# Side-chain replacements in a nanobody against a NIPSNAP domain protein

The target is a NIPSNAP domain-containing protein from Actinomycetota.

Target sequence: MLLEIRRYTIVTGKRDEFIAWFESDVLPVMEAAGMRIVGQFVSDDDPDAFFYLRSFADTDERGRQYAAVYGSDLWKTTLAPYALALETDARVEVVTPTAGSALR

Starting nanobody, numbered sequentially along the chain: QVQLQESGGGLVQSGGSLRLSCAASRNISEDTPFGWYRQAPGNQRELVASIFAGGRTEYVDSVKGRFTISRDIAENTVYLQMNSLNPEDTAVYYCKGLEDSPDENNIYWGKGTQVTVSS

A model of the two together, with the target as the first chain:
């Protein structure tokens, strides 16, 4: 299993709007491509920070599911414009569970 | 990492024109979304023009008809042509790219270029 820990900084004052859009329009597209979305979260300390976690079986599956989502016409024409407008920064860590991890 | 570098800013009289360039350190795809943003002192950074897959462009109302975003895939460069400039256009202009790739952070900003429009 690979886990992506994704932190985004959202345009100030727009985080709730971004979450509504993400959950309404982005999550279904990612899940239809087979992506496993573990959850999405807001920062307690940073009012502009939004996180979500997604998992993949391996790097080959990750590559295929990336192509299915971000190579789609829906992403390119409809979703990417909103993402460009509202996401001001992104940090991504790709991590692997330890032997004792409950999330596997 | 993709590096973005803006150039072409400077001082120009009201009614004048400037062309900004944003050079990418790697090949850019025609599908990669790019935007030009600006930030005047004391203000938040704001999107002014965007270009998307298929060459579709979007502009904020205040620059429509005056600014044109374009890209040259062969040169790995995105442009902002700014015509009929007025003092309200004075700002630092930033280029931003959004690339959804497994190998990279997916948001890239340039360092900015100053545009000053004198009255």
């Amino acid at each position: 299993m690979l886990l992506e820990i994704r932190r985004y900084t959202i345009v100030t004052g727009k985080r709730d709007e971004f979450i509504a859009w993400f959950e309404s329009d982005v999550l279904p597209v990612m899940e239809a491509a087979g992506m496993r979305i573990v959850g999405q979260f807001v920062s307690d300390d940073d009012p502009d920070a939004f996180f979500y976690l997604r998992s993949f079986a391996d790097t080959d599956e990750r590559g295929r599911q990336y192509a299915a989502v971000y190579g789609s016409d829906l992403w390119k024409t409809t979703l990417a414009p909103y993402a460009l407008a509202l996401e001001t920064d992104a940090r991504v860590e790709v991590v692997t569970p330890t032997a004792g991890s409950a999330l596997r | 990492q993709v590096q973005l570098q803006e150039s072409g800013g400077g001082l120009v009289q009201s009614g004048g024109s400037l062309r900004l360039s944003c050079a990418a350190s790697r090949n850019i795809s025609e599908d990669t979304p790019f935007g030009w943003y600006r930030q005047a002192p004391g203000n938040q950074r704001e999107l002014v023009a965007s270009i998307f897959a298929g060459g579709r462009t979007e502009y904020v109302d205040s620059v429509k008809g005056r600014f044109t975003i374009s890209r040259d895939i062969a040169e790995n460069t995105v442009y902002l042509q700014m015509n009929s400039l007025n003092p309200e256009d004075t700002a630092v202009y930033y280029c931003k790219g959004l690339e959804d790739s497994p190998d990279e952070n997916n948001i890239y900003w340039g360092k900015g270029t100053q545009v000053t429009v004198s009255s």

All structures and binding effects described here are computed predictions, not experimental measurements.

## 1. N106D

Judged against the parent sequence, meaning the best design so far, the N106D variant's predicted hold on the target is neither firmer nor looser. In the binder's CDR3, Asn106 hydrogen-bonds to target Tyr8. Aspartate keeps that bond and adds a salt bridge to target Arg6, yet the charge pair brings no clear advantage. The starting sequence remains the parent.

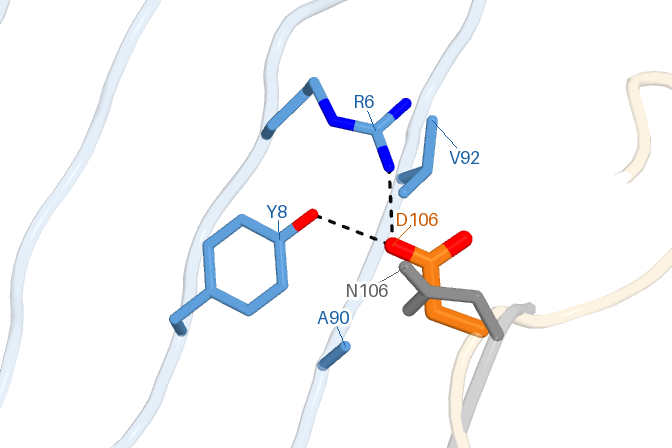
N106D beside target Arg6, Tyr8, Ala90 and Val92, with the old side chain gray, the new one orange and target residues blue. In every panel, a dashed line is a polar contact in that particular model; the text goes by what most predictions agree on, which may be fewer bonds.

## 2. N106T

The predicted affinity conferred by N106T roughly equals that of the parent sequence. Threonine gives up the hydrogen bond to target Tyr8 and makes one to the backbone of target Ala90, while binder Asp100 gains packing against target Trp75. Trading one polar contact for another appears to break even, so Asn106 stays.

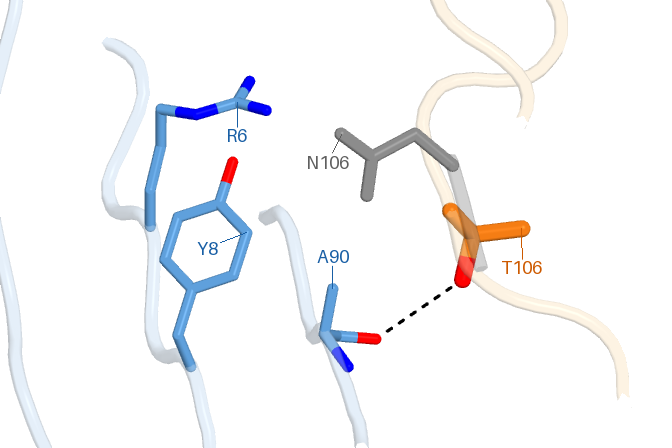
N106T with target Arg6, Tyr8 and Ala90.

## 3. D100Y

Relative to the parent sequence, D100Y makes the nanobody a better predicted binder. Asp100, in CDR3, lies against target Tyr70 and hydrogen-bonds to target Trp75. Tyrosine packs against both rings and forms a hydrogen bond with target Glu87 instead. An aromatic side chain probably suits these aromatic neighbors better than a small charged one, which is costly to strip of water. D100Y is carried forward.

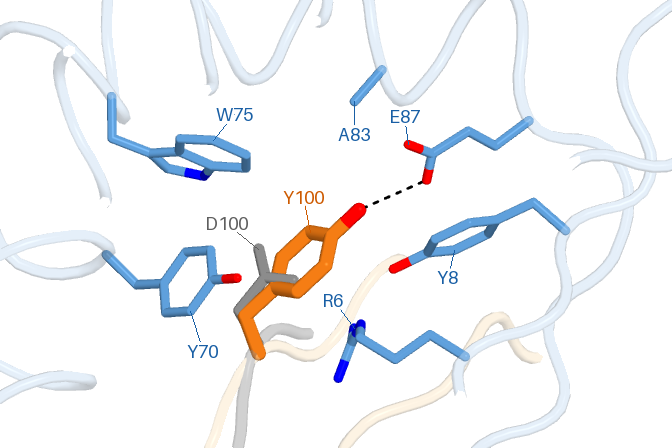
D100Y among target Tyr70, Trp75, Ala83 and Glu87.

## 4. K96L

Bearing the K96L replacement, the nanobody is predicted to bind less strongly. Lys96, at the base of CDR3, rests against target Leu84 and hydrogen-bonds to the backbone of target Leu84 and Glu87. Leucine preserves the nonpolar contact but has no amino group to donate those bonds, which likely accounts for the decline. Lys96 is retained.

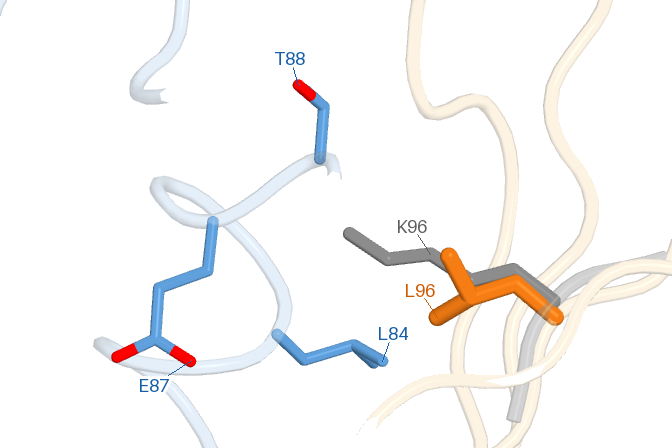
K96L near target Leu84, Glu87 and Thr88.

## 5. P33W

The modelled grip of the P33W variant on the target loosens sharply. Pro33, in CDR1, sits against target Leu84 in the parent sequence. With tryptophan, no reliable binding pose emerges, so the new contacts cannot be described. The large indole may not fit, or the loop may need proline to hold its shape. The replacement is dropped.

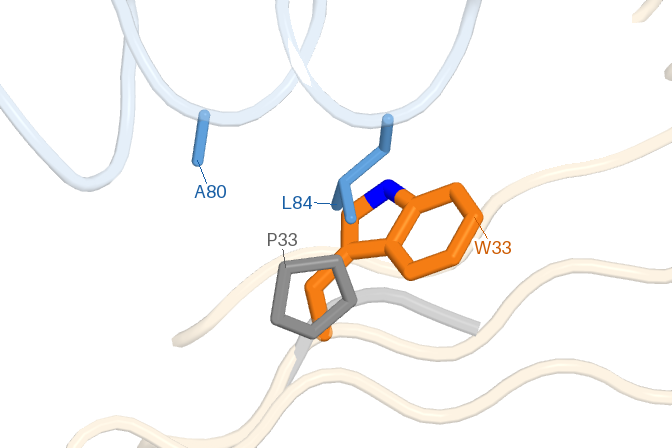
P33W near target Ala80 and Leu84.

## 6. D103G

Carrying D103G, the modelled complex appears more stable than that of the parent sequence. Asp103, in CDR3, has no lasting contact with the target, whereas the glycine backbone hydrogen-bonds to target Glu4 and Tyr66.

Its neighbors adjust too. Binder Asn105 gains a hydrogen bond to the backbone of target Ala90, and binder Asn106 gains one to target Arg6. Binder Pro102 swaps its backbone bond to target Arg62 for packing, and binder Tyr100 loses its bond to target Glu87. Glycine's flexibility, together with the removal of a negative charge near the target's Glu4, plausibly lets the loop settle closer. D103G joins the parent sequence.

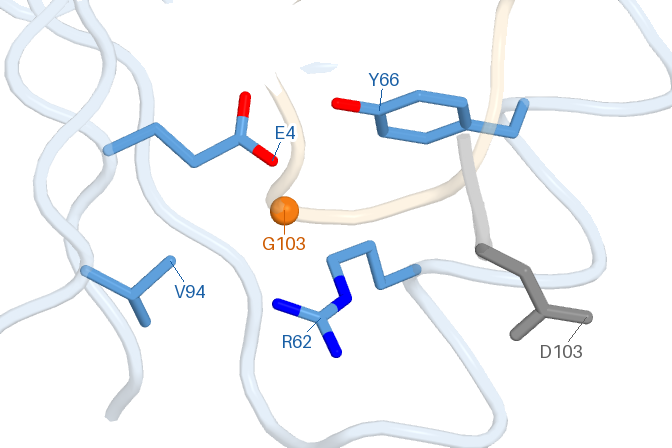
D103G with target Glu4, Arg62, Tyr66 and Val94, the old binder superimposed on the new pose.

## 7. E104L

Set against the parent sequence, the E104L variant's computed hold is about the same. Glutamate and leucine at this CDR3 position both only graze target Arg6 and Val92. With so little contact, exchanging charge for a nonpolar surface seems to matter little. Glu104 stays.

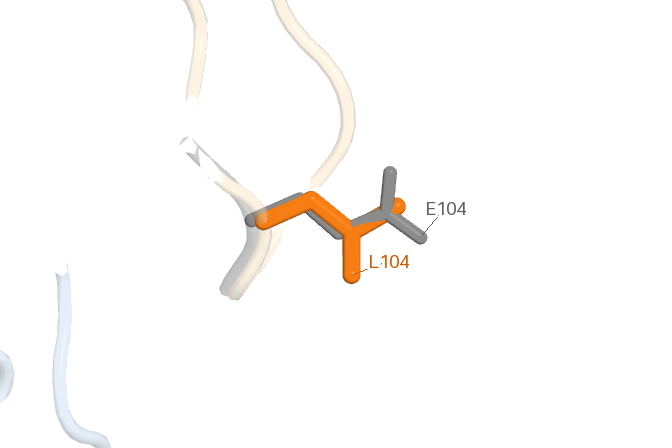
E104L, with no target residue close enough to be drawn.

## 8. N106D

The predicted affinity conferred by N106D exceeds that of the parent sequence, which now contains Tyr100 and Gly103. Here binder Asn106 hydrogen-bonds to target Arg6 and Tyr8 and packs against the latter. Aspartate keeps the Tyr8 contacts, forms a salt bridge with Arg6 and adds packing on target Ala90, although it lies near the like charge of target Glu87. Binder Tyr100 gains contact with target Tyr66, while binder Ile107 loses contact with target Tyr8.

The same replacement makes no clear difference in the first variant, so the intervening changes may position the loop to profit from the charge pair. N106D is adopted.

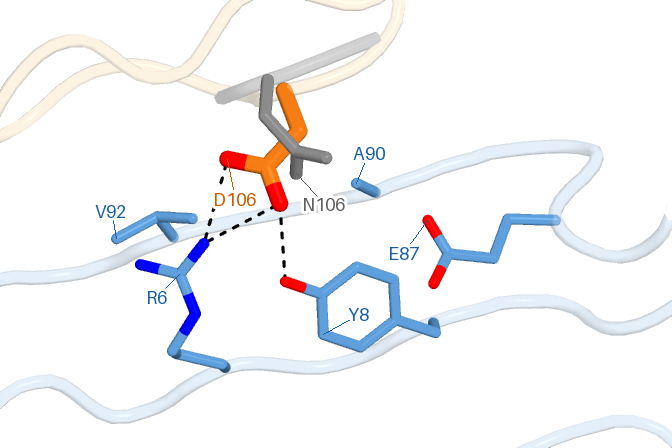
N106D with target Arg6, Tyr8, Glu87, Ala90 and Val92.

## 9. G55N

Compared with the parent sequence, G55N gives an essentially equivalent binder in the prediction. Neither glycine nor asparagine at this CDR2 position makes a persistent contact with the target, so the added amide has no evident partner there. Gly55 is kept.

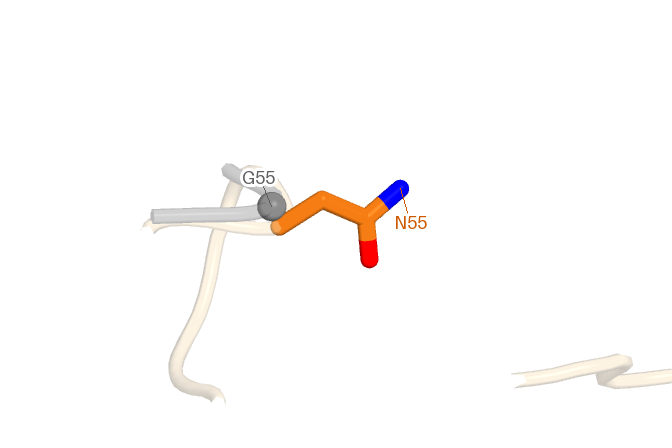
G55N, with no target residue near enough to be shown.

## 10. P102I

With the P102I replacement, the nanobody is expected to bind much less strongly. Pro102, in CDR3, nestles against target Arg62 and Tyr66, while isoleucine only brushes Arg62. The losses spread along the loop: binder Tyr100 leaves target Tyr66, and binder Asn105 stops packing on target Ala90 and Arg91. Proline's ring restricts the backbone and may therefore help position its neighbors. Pro102 stays.

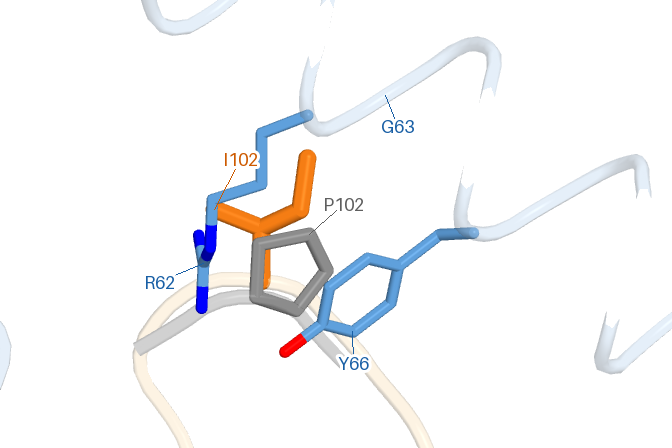
P102I beside target Arg62, Gly63 and Tyr66.

## 11. N105M

The predicted grip of the N105M variant loosens. Asn105, in CDR3, hydrogen-bonds to the backbone of target Ala90 and Val92 and packs against target Ala90 and Arg91. Methionine makes only a glancing contact with Ala90. Binder Tyr100 regains its bond to target Glu87 but loses contact with target Tyr66, binder Pro102 comes off target Arg62, and binder Asp106 no longer sits close to Glu87. The long, flexible side chain apparently gives up the hydrogen bonds without offering close packing in return. It is not kept.

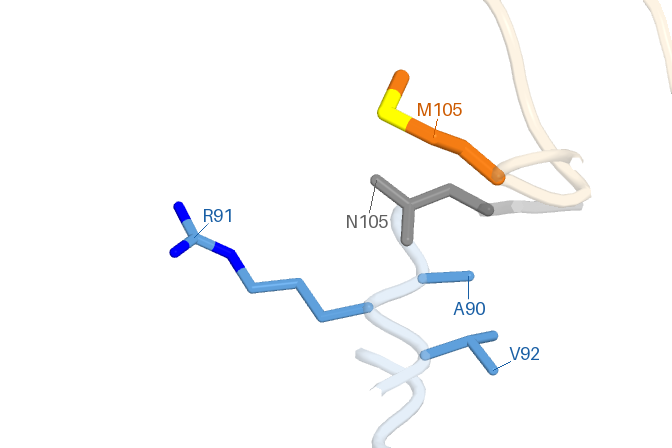
N105M along target Ala90, Arg91 and Val92.

## 12. P102Y

Carrying P102Y, the computed complex appears far less stable than the parent's. Tyrosine still packs on target Arg62 but loses proline's contact with target Tyr66. Binder Asn105 also loses packing on target Arg91, and binder Asp106 on target Ala90. A larger ring seems no substitute for proline's compact shape, and the parent sequence is unchanged.

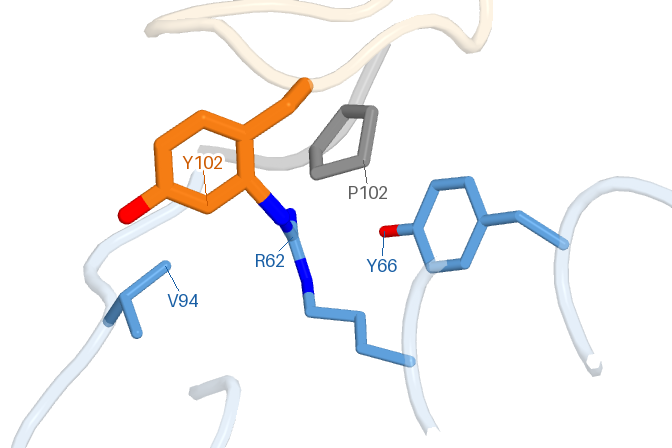
P102Y with target Arg62, Tyr66 and Val94.

## 13. S50M/P102G/I107D

Judged against the parent sequence, the S50M/P102G/I107D variant's predicted hold is far looser, and no dependable pose is found. In the parent, Ser50 of CDR2 skims target Leu84, Pro102 rests on target Arg62 and Tyr66, and Ile107 of CDR3 covers target Glu87, Thr88, Asp89 and Ala90. Methionine adds bulk, glycine frees the backbone, and aspartate would bring a negative charge toward two acidic target residues. Any of these could contribute, but their effects cannot be separated. None is carried forward.

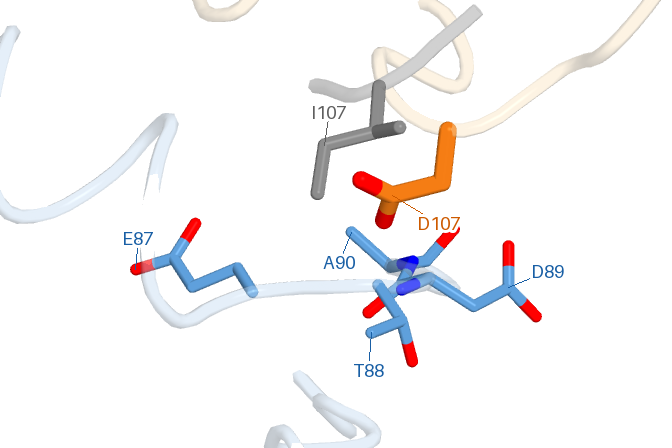
I107D with target Glu87, Thr88, Asp89 and Ala90, the variant superimposed on the earlier design's pose.

## 14. P102L

The modelled affinity conferred by P102L trails that of the parent sequence by a wide margin. Leucine makes only marginal contact with target Arg62 and loses the packing on target Tyr66. Binder Asp106 is no longer close to the like charge of target Glu87, but any relief is insufficient. As with isoleucine and tyrosine, the result suggests that this position needs proline's geometry more than a hydrophobic surface. Pro102 remains.

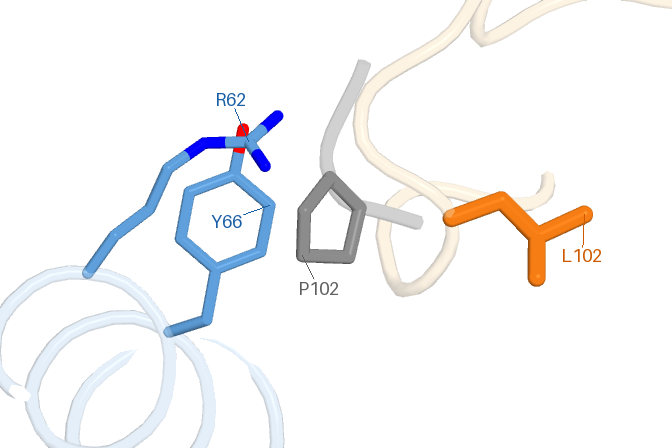
P102L beside target Arg62 and Tyr66.

## 15. E99Y/S101I/N105P

Relative to the parent sequence, E99Y/S101I/N105P yields a better predicted binder. All three positions lie in CDR3. Binder residue 99 makes no stable target contact as either glutamate or tyrosine, and residue 101 only grazes target Tyr66 as either serine or isoleucine. Binder Pro105 gives up asparagine's hydrogen bonds but, unlike methionine, packs against target Ala90 and Val92.

Elsewhere, binder Tyr100 gains a hydrogen bond to target Trp75, and binder Gly103 gains backbone hydrogen bonding to target Glu4 and Tyr66. Tyr100 loses its packing on Tyr66, as does binder Asp106 on target Ala90. The loop may be better organized for binding, though no single replacement can be credited. All three enter the parent sequence.

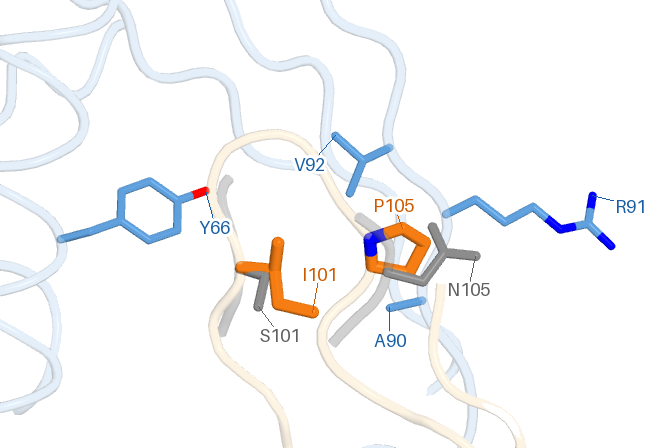
N105P and S101I with target Tyr66, Ala90, Arg91 and Val92.

## 16. E104Q

Bearing E104Q, the nanobody is predicted to bind with about the same strength. Binder Glu104 now hydrogen-bonds to target Arg6 through its own backbone, and glutamine does likewise. That bond needs no side-chain charge, which may explain why neutralizing it has little effect. Glu104 is retained.

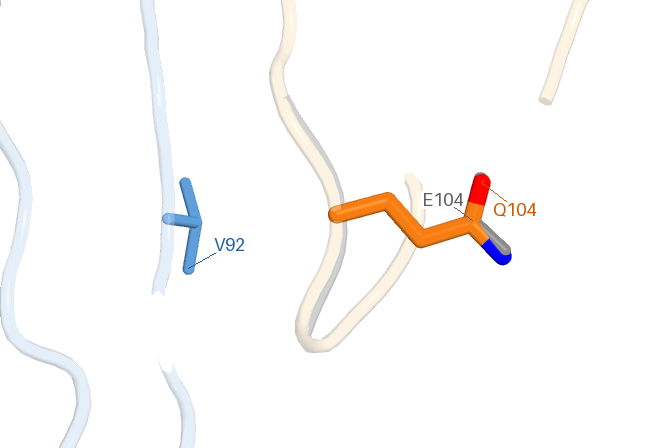
E104Q near target Val92.

## 17. I101K

The computed grip of the I101K variant loosens. Isoleucine and lysine at this CDR3 position both make only slight contact with target Tyr66, so the contacts do not explain the decline. Branched isoleucine may support the loop's shape better than flexible, charged lysine. Ile101 stays.

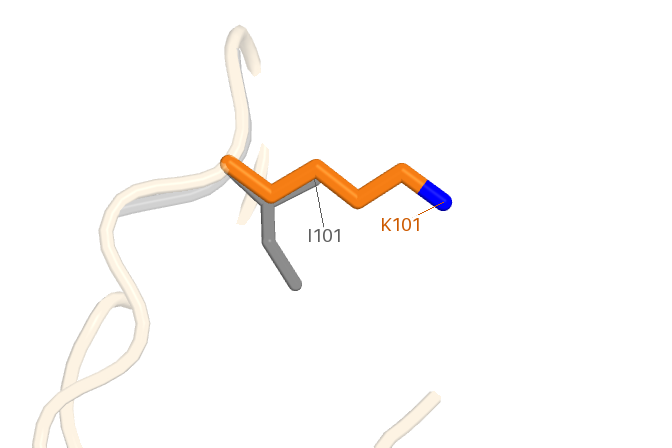
I101K, with no target residue within drawing distance.

## 18. E104D

Carrying E104D, the predicted complex appears about as stable as the parent's. Aspartate shortens the binder's side chain by one carbon and preserves the backbone hydrogen bond to target Arg6. Together with the leucine and glutamine variants, this suggests that the side chain at 104 contributes little. The parent sequence stands.

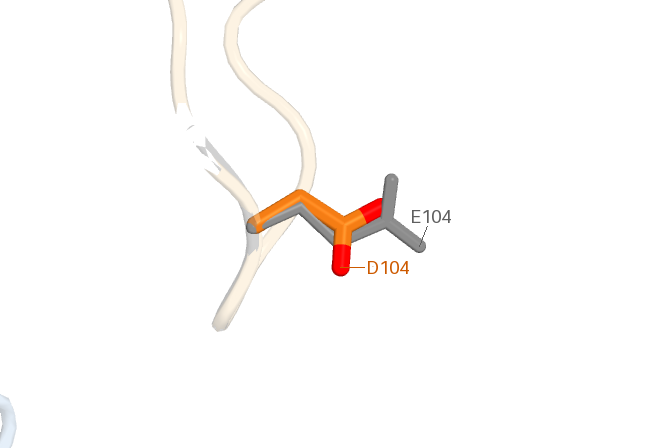
E104D, with no target residue close enough to appear.

## The final design and what the target favors

The best design is variant 15, which carries E99Y/D100Y/S101I/D103G/N105P/N106D. It is predicted to bind far better than the starting nanobody, and its interface is modelled with confidence.

Final sequence: QVQLQESGGGLVQSGGSLRLSCAASRNISEDTPFGWYRQAPGNQRELVASIFAGGRTEYVDSVKGRFTISRDIAENTVYLQMNSLNPEDTAVYYCKGLYYIPGEPDIYWGKGTQVTVSS

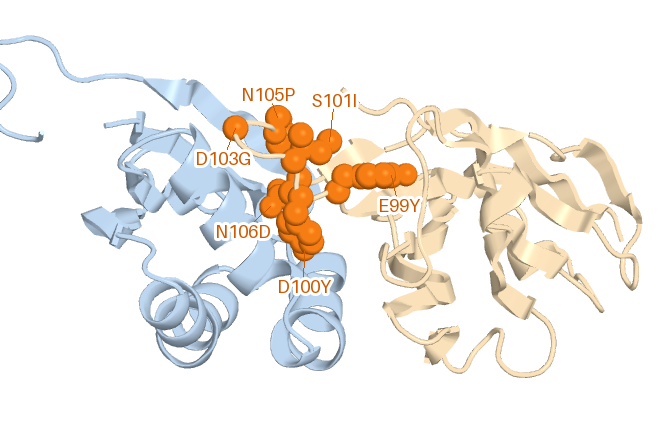
The whole final complex, with the target pale blue, the binder pale orange and side chains that differ from the start as orange spheres.

The predictions favor a CDR3 shaped to fit both the target's helices and its strands. On the helical side, the binder does best with an aromatic residue at 100 against target Tyr70 and Trp75, proline at 102 against target Arg62 and Tyr66, and glycine at 103 bonding through its backbone to target Tyr66 and the strand residue Glu4. Along the strands, the predictions favor aspartate at 106 for target Arg6 and Tyr8, once Tyr100 and Gly103 are present. Proline at 105 packs on target Ala90 and Val92, though it is tested only alongside Tyr99 and Ile101. Binder Ile107 supplies a nonpolar surface over target Tyr8 and residues 87 to 90.

At binder position 96, the predictions favor lysine, which donates hydrogen bonds to the backbone of target Leu84 and Glu87. Several other modelled contacts persist but are never varied. Binder Phe52 and Leu98 pack on target Leu84, binder Asp31 pairs with target Lys76, and binder Tyr37, Arg56 and Trp109 bond to the target's backbone.

Binder positions 55 and 104 tolerate the replacements tried, without predicted gain. The changes to avoid are replacing Pro102 and placing tryptophan at 33, leucine at 96, lysine at 101 or methionine at 105.